Engineer: The target is a carrier domain-containing protein from Myxococcota: MEAKAHDAASIQSWCINYVARILDTAPGNINPNVEVERLGLDSSTAVALIMSLEEHLGIELMPELLFEYPTLASISKHLATKLPAAAGGA

The starting nanobody, numbered sequentially like the target, is: QVQLQESGGGLVQAGGSLRLSCAASGSVRFILDVDWDRQAPGKQRELVATIKYYGRTKYADSVKGRFTISRDNAKNTVYLQMNSLKPEDTAVYYCNANILLRSRTEENYWGQGTQVTVSS

Predicted structure:
Amino acid sequence: MEAKAHDAASIQSWCINYVARILDTAPGNINPNVEVERLGLDSSTAVALIMSLEEHLGIELMPELLFEYPTLASISKHLATKLPAAAGGA
Amino acid sequence: QVQLQESGGGLVQAGGSLRLSCAASGSVRFILDVDWDRQAPGKQRELVATIKYYGRTKYADSVKGRFTISRDNAKNTVYLQMNSLKPEDTAVYYCNANILLRSRTEENYWGQGTQVTVSS
């Protein structure tokens, strides 16, 4: 598979598409600045998101990440800093 | 295989305090939601406190302001701090947890319970 760089925007877009699929709604209806719990994900579904994101990014993610980074925007921004040099600003 | 083990129960005078622990061991990746329930003889099991994966807590009205649920994820342990204990708090206390296993499957487990007895 292609070795695409991951940045905050691409991670956020992936998360939005994942959540939209789980909630059976359009990606445009997913506000990445709203807490994941308030978007309608229960504990099991939220952890499934983290586990799927772990697989997508190829790095180990701790399920408690949503404690400090409770929105799709905030966790995407955080994870972008944890990945190999995908060119920081780019 | 996961086991939940409650501890910290015992006999205490009215007005006293106890801290219950619920420790998960075995193939635990992460503890998700945890409830503390209690059951007194001849009564129905009652939800006492909940702590969610997201950290949100809820309490039964009968214990609000006196009991505090908390978690230590590094130790896979959830606590119930019980202050200002009353004889009506006498019961067997059970923890019930949804656990993410190392296999990435979610399962629900009950502990075996710990007796709390509050004497007047």

Analyst: Every structure and outcome here is computed by a model, and none is confirmed by measurement.

Engineer: The first candidate has D33P in CDR1 and R56W in CDR2. D33 hydrogen-bonds to target S43, and R56 forms a salt bridge with target E37. Would it bind better or worse?

Analyst: Far worse, the model predicts, with no reliable placement on the target. Neither replacement can reproduce the original polar interaction, though either could be responsible.

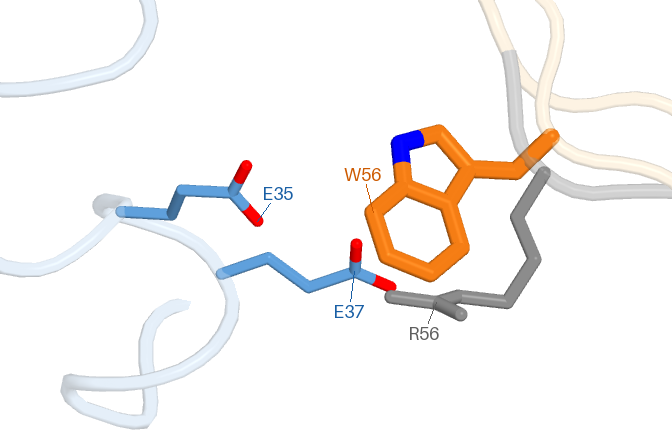
R56W near target E35 and E37, with the variant laid onto the earlier pose (old side chain gray, new orange, target blue). Only one of the repeated predictions is pictured each time, with dashes for its possible hydrogen bonds; the text goes by what most predictions agree on, which may be fewer bonds.

Engineer: Rate L32G, D33G, Y54M and E106Q together. L32 touches target V47, while D33 and CDR3's E106 hydrogen-bond to target S43 and S44. Y54 contacts target V36, E37 and A46 and hydrogen-bonds to the L41 backbone.

Analyst: Very harmful, most likely, and no dependable pose emerges. The glycines remove contacting side chains and may loosen CDR1, but no edit is isolated.

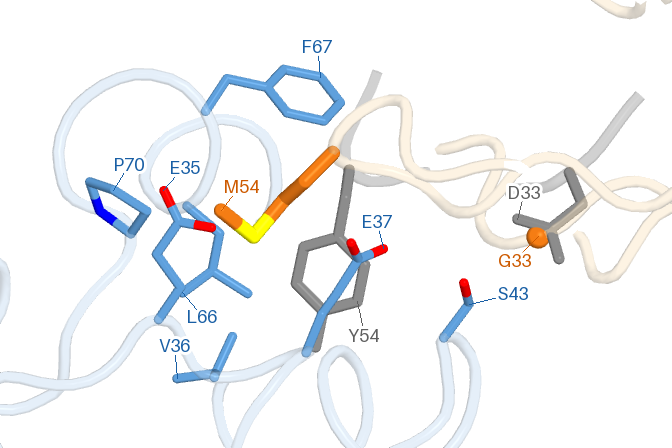
Y54M and D33G, with target V36, E37, S43 and F67.

Engineer: What's the likely effect of V34A, Y53L, Y54N and E106M? V34 has no steady contact. CDR2's Y53 lies against target S43, A46, V47, P63, L66 and F67 and hydrogen-bonds to the P63 backbone.

Analyst: A large predicted loss in binding, with no settled pose. Removing both tyrosine rings plausibly strips away much of the packing surface, though the other edits may contribute.

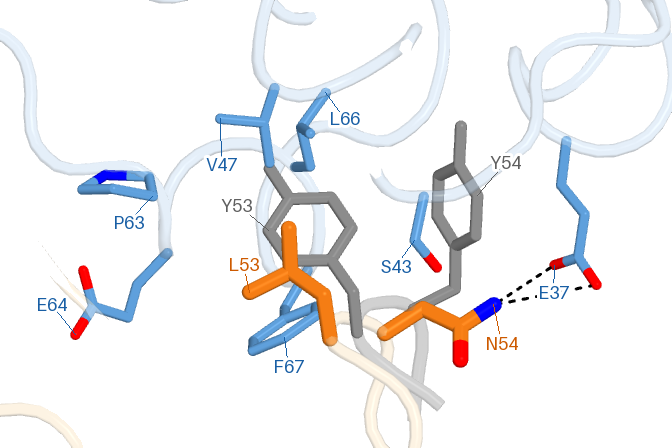
Y53L and Y54N, with target E37, V47, P63 and F67.

Engineer: Could Y54K and R56K, at the positions touching target E37, weaken the interaction?

Analyst: Yes, it is expected to weaken greatly, and the complex becomes uncertain. Positive charge near E37 apparently cannot substitute for the original ring and arginine.

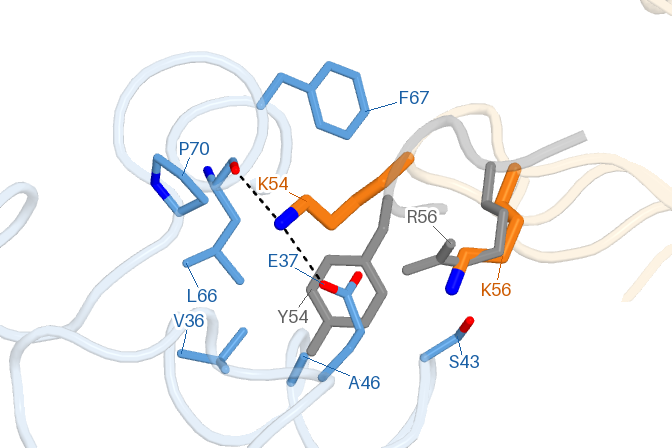
Y54K and R56K, with target V36, E37 and A46.

Engineer: CDR1's R29 touches target M51, forms a salt bridge with E54 and hydrogen-bonds to the L61 backbone. Does R29Y push affinity up or down?

Analyst: Down, in the prediction. The tyrosine trades those interactions for contact with target P63, and binder Y54 loses its backbone hydrogen bond. In this setting, the ring seems to replace too little.

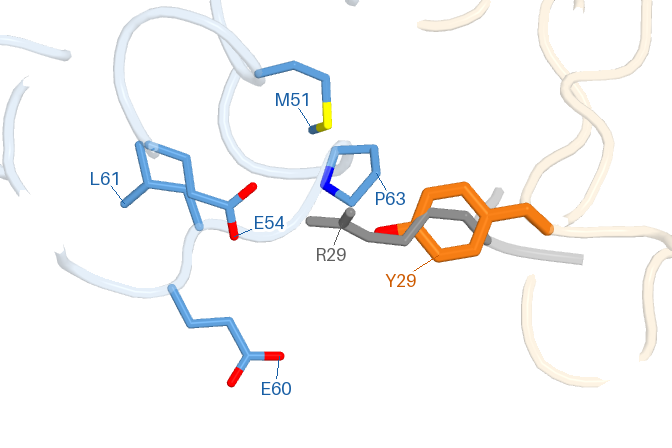
R29Y, with target M51, E54, L61 and P63.

Engineer: Would Y54W with E106S bind better or worse? These alter the ring beside target A46 and the partner of target S44.

Analyst: Neither; about the same is predicted, so the starting design remains the current lead. Tryptophan keeps the packing but loses the bond to target L41. Binder S106 still hydrogen-bonds to target S44, joined by binder N98. Another aromatic seems acceptable at 54.

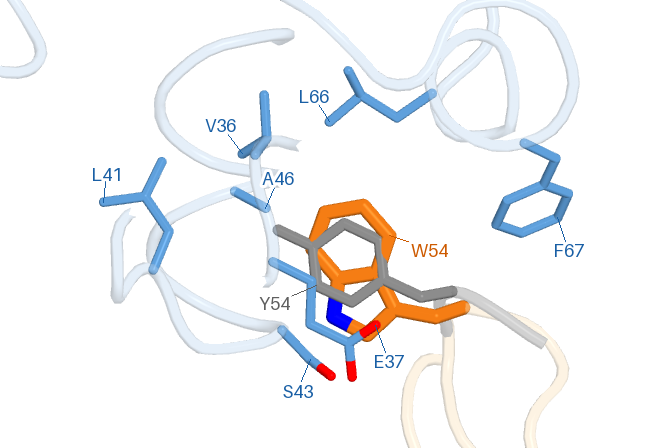
Y54W, with target V36, E37, L41 and A46.

Engineer: Rate Y54N with R56S, again replacing the ring and salt bridge at target E37.

Analyst: Harmful, according to the model. The pose shifts: both new residues meet target F67, binder K52 pairs with E37, and binder Y53 loses target P63. The original pair may help hold the binder in register.

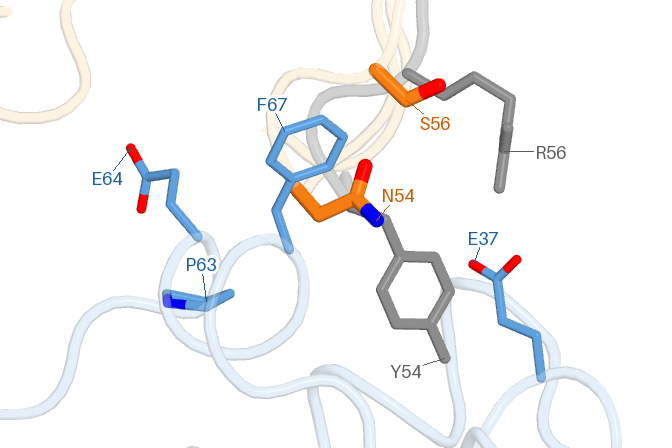
Y54N and R56S, with target E37, P63 and F67 and the old binder laid onto the new pose.

Engineer: What's the likely effect of T105E and E106Q in CDR3? T105 has no steady contact, and E106 hydrogen-bonds to target S44.

Analyst: A predicted gain in binding, making this the current lead. Q106 rests against target S44 and bonds to both its side chain and backbone, perhaps because an amide can donate as well as accept hydrogen bonds. E105 makes no steady contact, but its contribution cannot be separated.

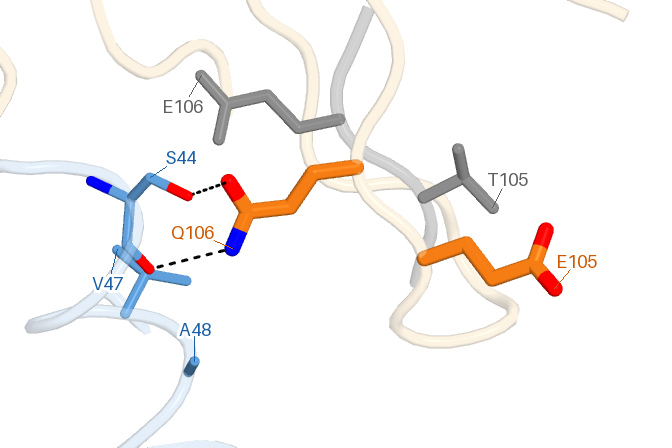
E106Q and T105E, with target S44, V47 and A48.

Engineer: Y54 now touches target E37 and A46 and bonds to the L41 backbone. Could Y54D weaken the interaction?

Analyst: Yes, severely, in the prediction. Aspartate touches target F67 but sits close to the like-charged E37, and binder Y53 loses target P63. Repulsion and the missing ring probably both matter.

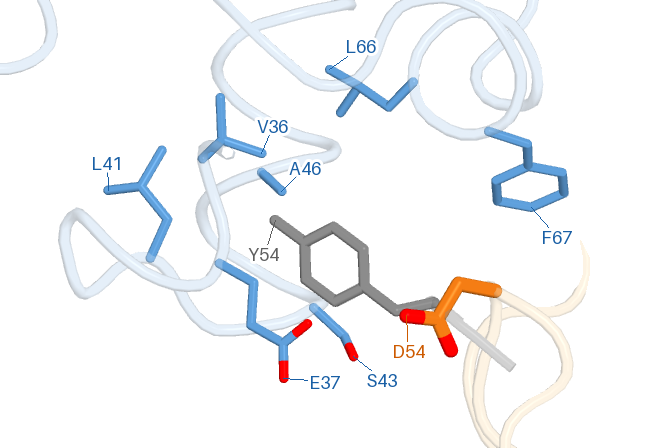
Y54D, with target E37, A46 and F67.

Engineer: L32 rests on target V47. Does L32F push affinity up or down?

Analyst: Neither direction, the model suggests, so leucine stays. The ring also reaches target S43 and S44, while binder L100 loses target P63. Extra bulk appears tolerated without adding much.

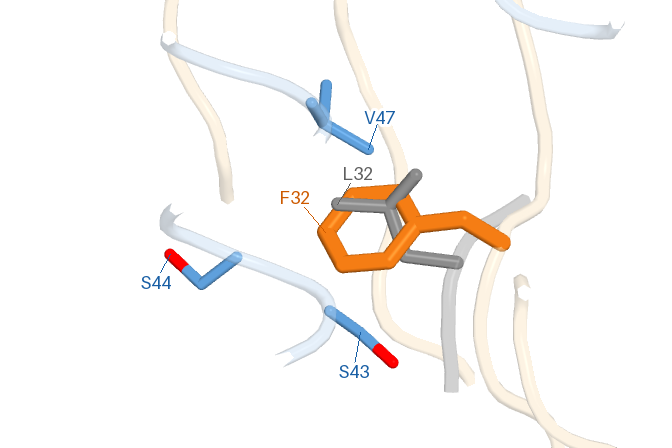
L32F, with target S43, S44 and V47.

Engineer: Y54F removes the hydroxyl from the residue that bonds to target L41. Better or worse than the current lead?

Analyst: Better, as modelled, and it becomes the current lead. The hydrogen bond disappears, while the ring contacts target V36, E37 and A46. Packing seems to be what counts, and the hydroxyl may not repay the cost of shedding water.

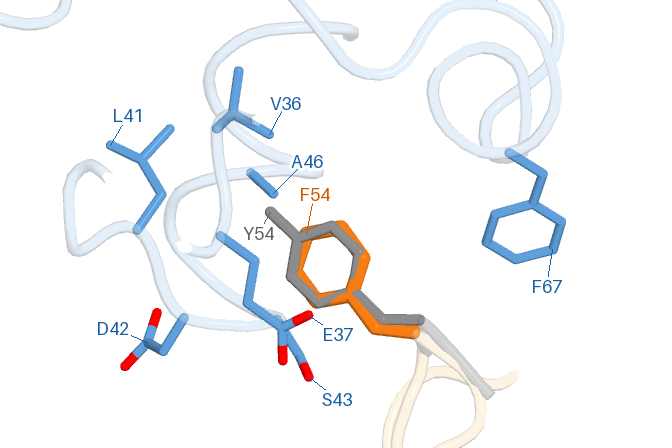
Y54F, with target V36, E37, L41 and A46.

Engineer: Rate R29K with F54D. R29 engages target M51, E54, L61 and P63, and F54 covers target V36, E37 and A46.

Analyst: Very harmful, most likely, with no trustworthy pose. Aspartate at 54 is already unfavorable alone, so this says little about lysine.

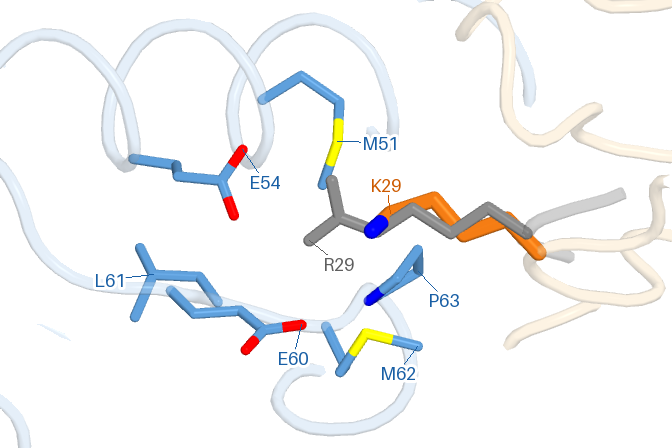
R29K, with target M51, E54, L61 and P63.

Engineer: What's the likely effect of R29Y, F30Y, L32I and N98L? R29 pairs with target E54, F30 touches target P63, E64 and F67, and L32 touches target V47. CDR3's N98 has no steady contact.

Analyst: A predicted gain, and all are carried into the current lead. Y29 now lies along target M51, M62 and P63, hydrogen-bonding to E60 and the L61 backbone. Y30 keeps target P63 and E64, I32 adds target S43, and L98 grazes target S44. Since R29Y alone hurts the starting design, the changed surroundings probably help seat its ring, but no single edit can take the credit.

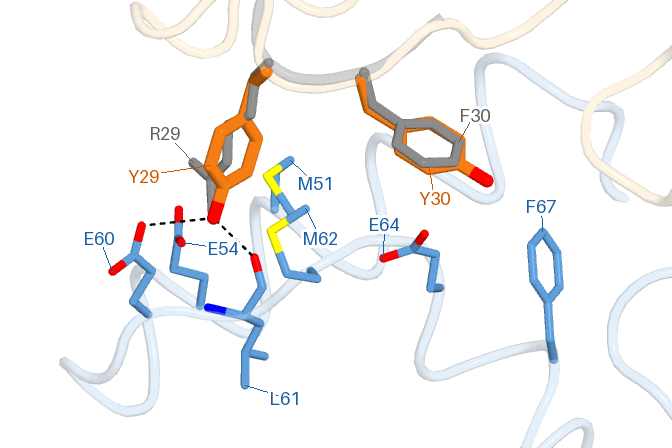
R29Y and F30Y, with target M51, E60, M62 and E64.

Engineer: Could Y29R, D33S, F54Y and Q106H weaken the interaction? They replace the rings at target M62 and A46 and the hydrogen-bond partners of target S43 and S44.

Analyst: Yes, a large loss is predicted. R29 regains its salt bridge to target E54, and Y54 its bond to target L41. However, S33 and H106 lose the hydrogen bonds to the target serines, which may be part of the cost.

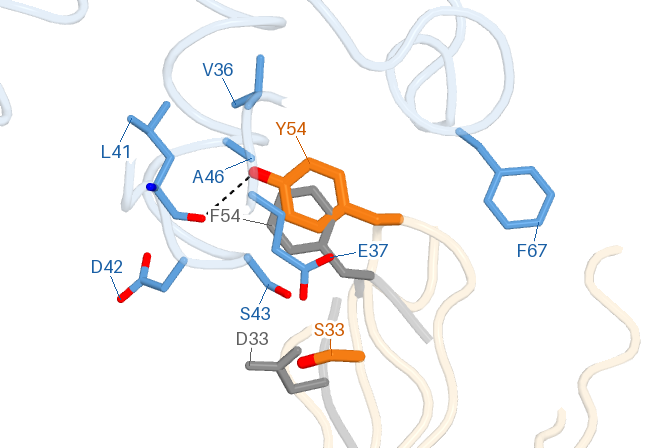
F54Y and D33S, with target E37, L41 and S43.

Engineer: D33 hydrogen-bonds to target S43. Does D33W alone push affinity up or down?

Analyst: Down, by the model's estimate. Tryptophan only brushes S43, and binder Y29 loses target M62. This spot seems to favor a well-placed hydrogen-bond acceptor over bulk.

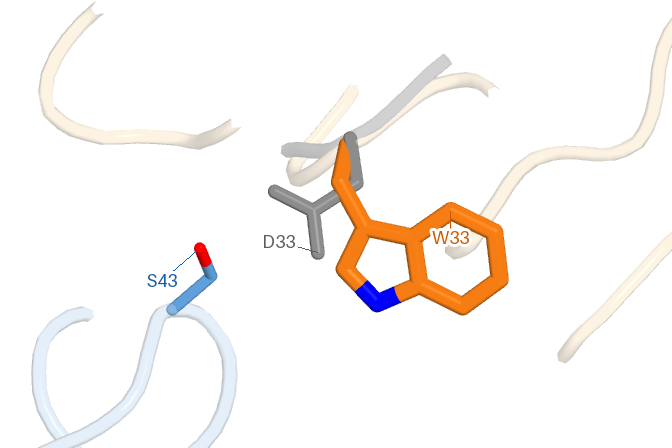
D33W, with target S43.

Engineer: Would Y29R, Y30F, F54Y and L98F bind better or worse? Y29 and Y30 flank target P63, F54 touches target E37 and A46, and L98 skims target S44.

Analyst: Far worse is the prediction. R29 recovers target E54 but loses E60, M62 and P63. F30 and Y54 keep similar packing, and F98 leans on target S44. Undoing earlier favorable changes probably hurts, although the contacts don't fully explain the size.

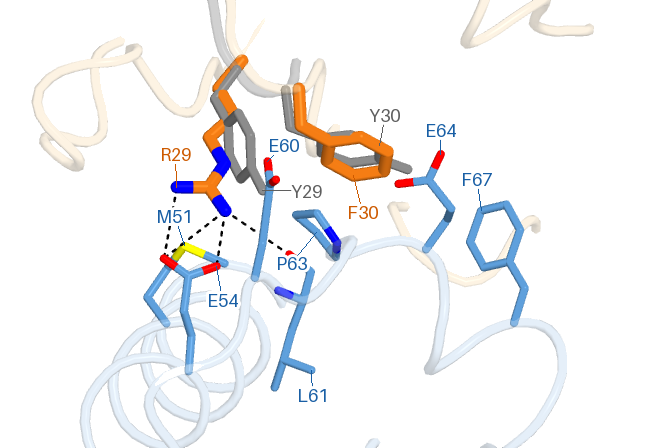
Y29R and Y30F, with target M51, E54, P63 and E64.

Engineer: Y30 rests against target P63 and E64. Rate Y30R.

Analyst: Harmful, in the model. Arginine keeps both contacts and adds a salt bridge to E64, but binder Y29 loses target M62 and binder Y53 loses target A46. The charge pair may not compensate for the lost ring and disturbed neighbors.

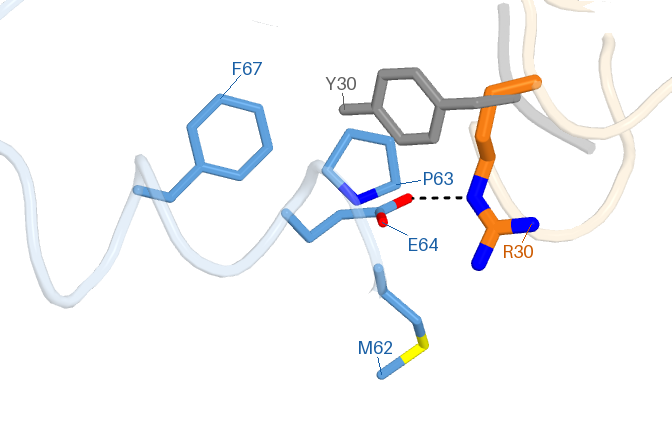
Y30R, with target M62, P63 and E64.

Engineer: What's the likely effect of Y30K at that same spot?

Analyst: A large predicted loss. Lysine also pairs with target E64, while binder Y53 loses target A46 and L66. Again, a flat ring seems to suit this surface better than a flexible positive chain.

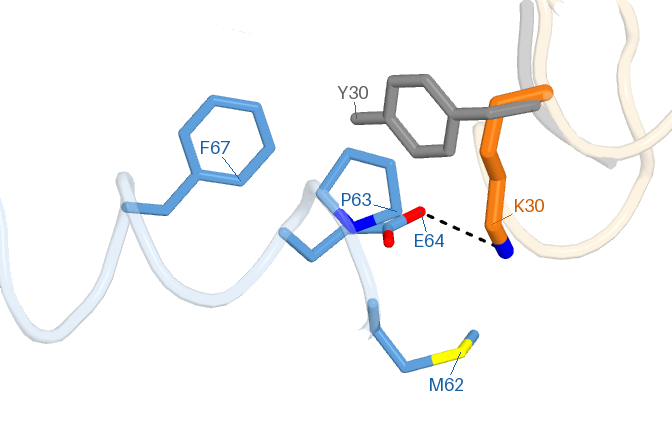
Y30K, with target P63, E64 and F67.

Engineer: Y29 lies along target M51, M62 and P63 and hydrogen-bonds to E60 and L61. Could Y29F weaken the interaction?

Analyst: Unlikely; predicted binding stays similar, and tyrosine is retained. Phenylalanine keeps the packing without the hydrogen bonds, suggesting that the ring does most of the work.

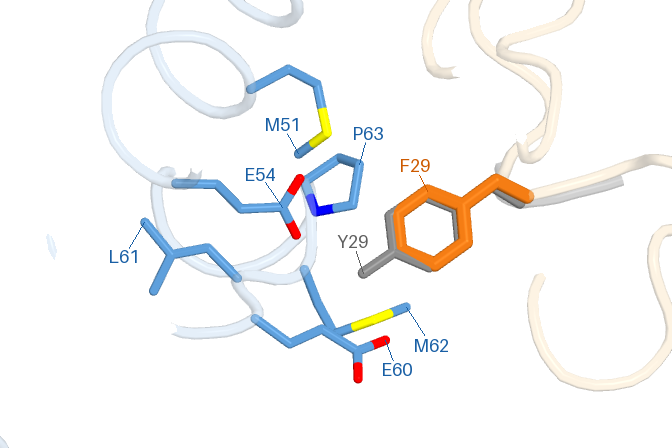
Y29F, with target M51, E60, M62 and P63.

Engineer: Which design is best overall?

Analyst: The one carrying R29Y, F30Y, L32I, Y54F, N98L, T105E and E106Q. It has a confidently modelled interface and is predicted to bind far better than the start: QVQLQESGGGLVQAGGSLRLSCAASGSVYYIIDVDWDRQAPGKQRELVATIKYFGRTKYADSVKGRFTISRDNAKNTVYLQMNSLKPEDTAVYYCNALILLRSREQENYWGQGTQVTVSS

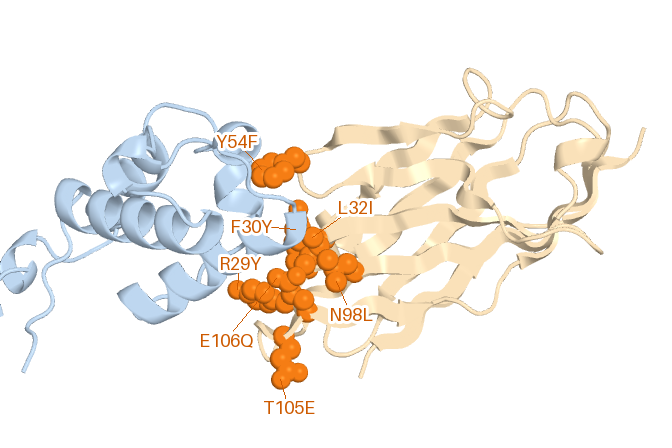
The final complex, with the target pale blue, the binder pale orange and changed side chains as orange spheres.

Engineer: What does this target want from a binder?

Analyst: The predictions favor aromatic rings over its largely nonpolar helical surface. Binder Y53 sits centrally, spanning target A46, V47, P63, L66 and F67, though it is never edited alone. Position 54 favors phenylalanine beside target E37 and A46. Position 30 favors a ring at target P63 and E64, and 29 accepts tyrosine or phenylalanine in the edited setting. Binder I32 and L100 add nonpolar contact with target V47.

Around that core, the favored design has binder D33 and Q106 hydrogen-bonding to target S43 and S44, and binder R56 and R104 pairing with target E37 and E54. The predictions discourage aspartate or other nonaromatic residues at 54, losing the hydrogen bond at 33, and trading the ring at 30 for a positive charge, even when that creates a salt bridge.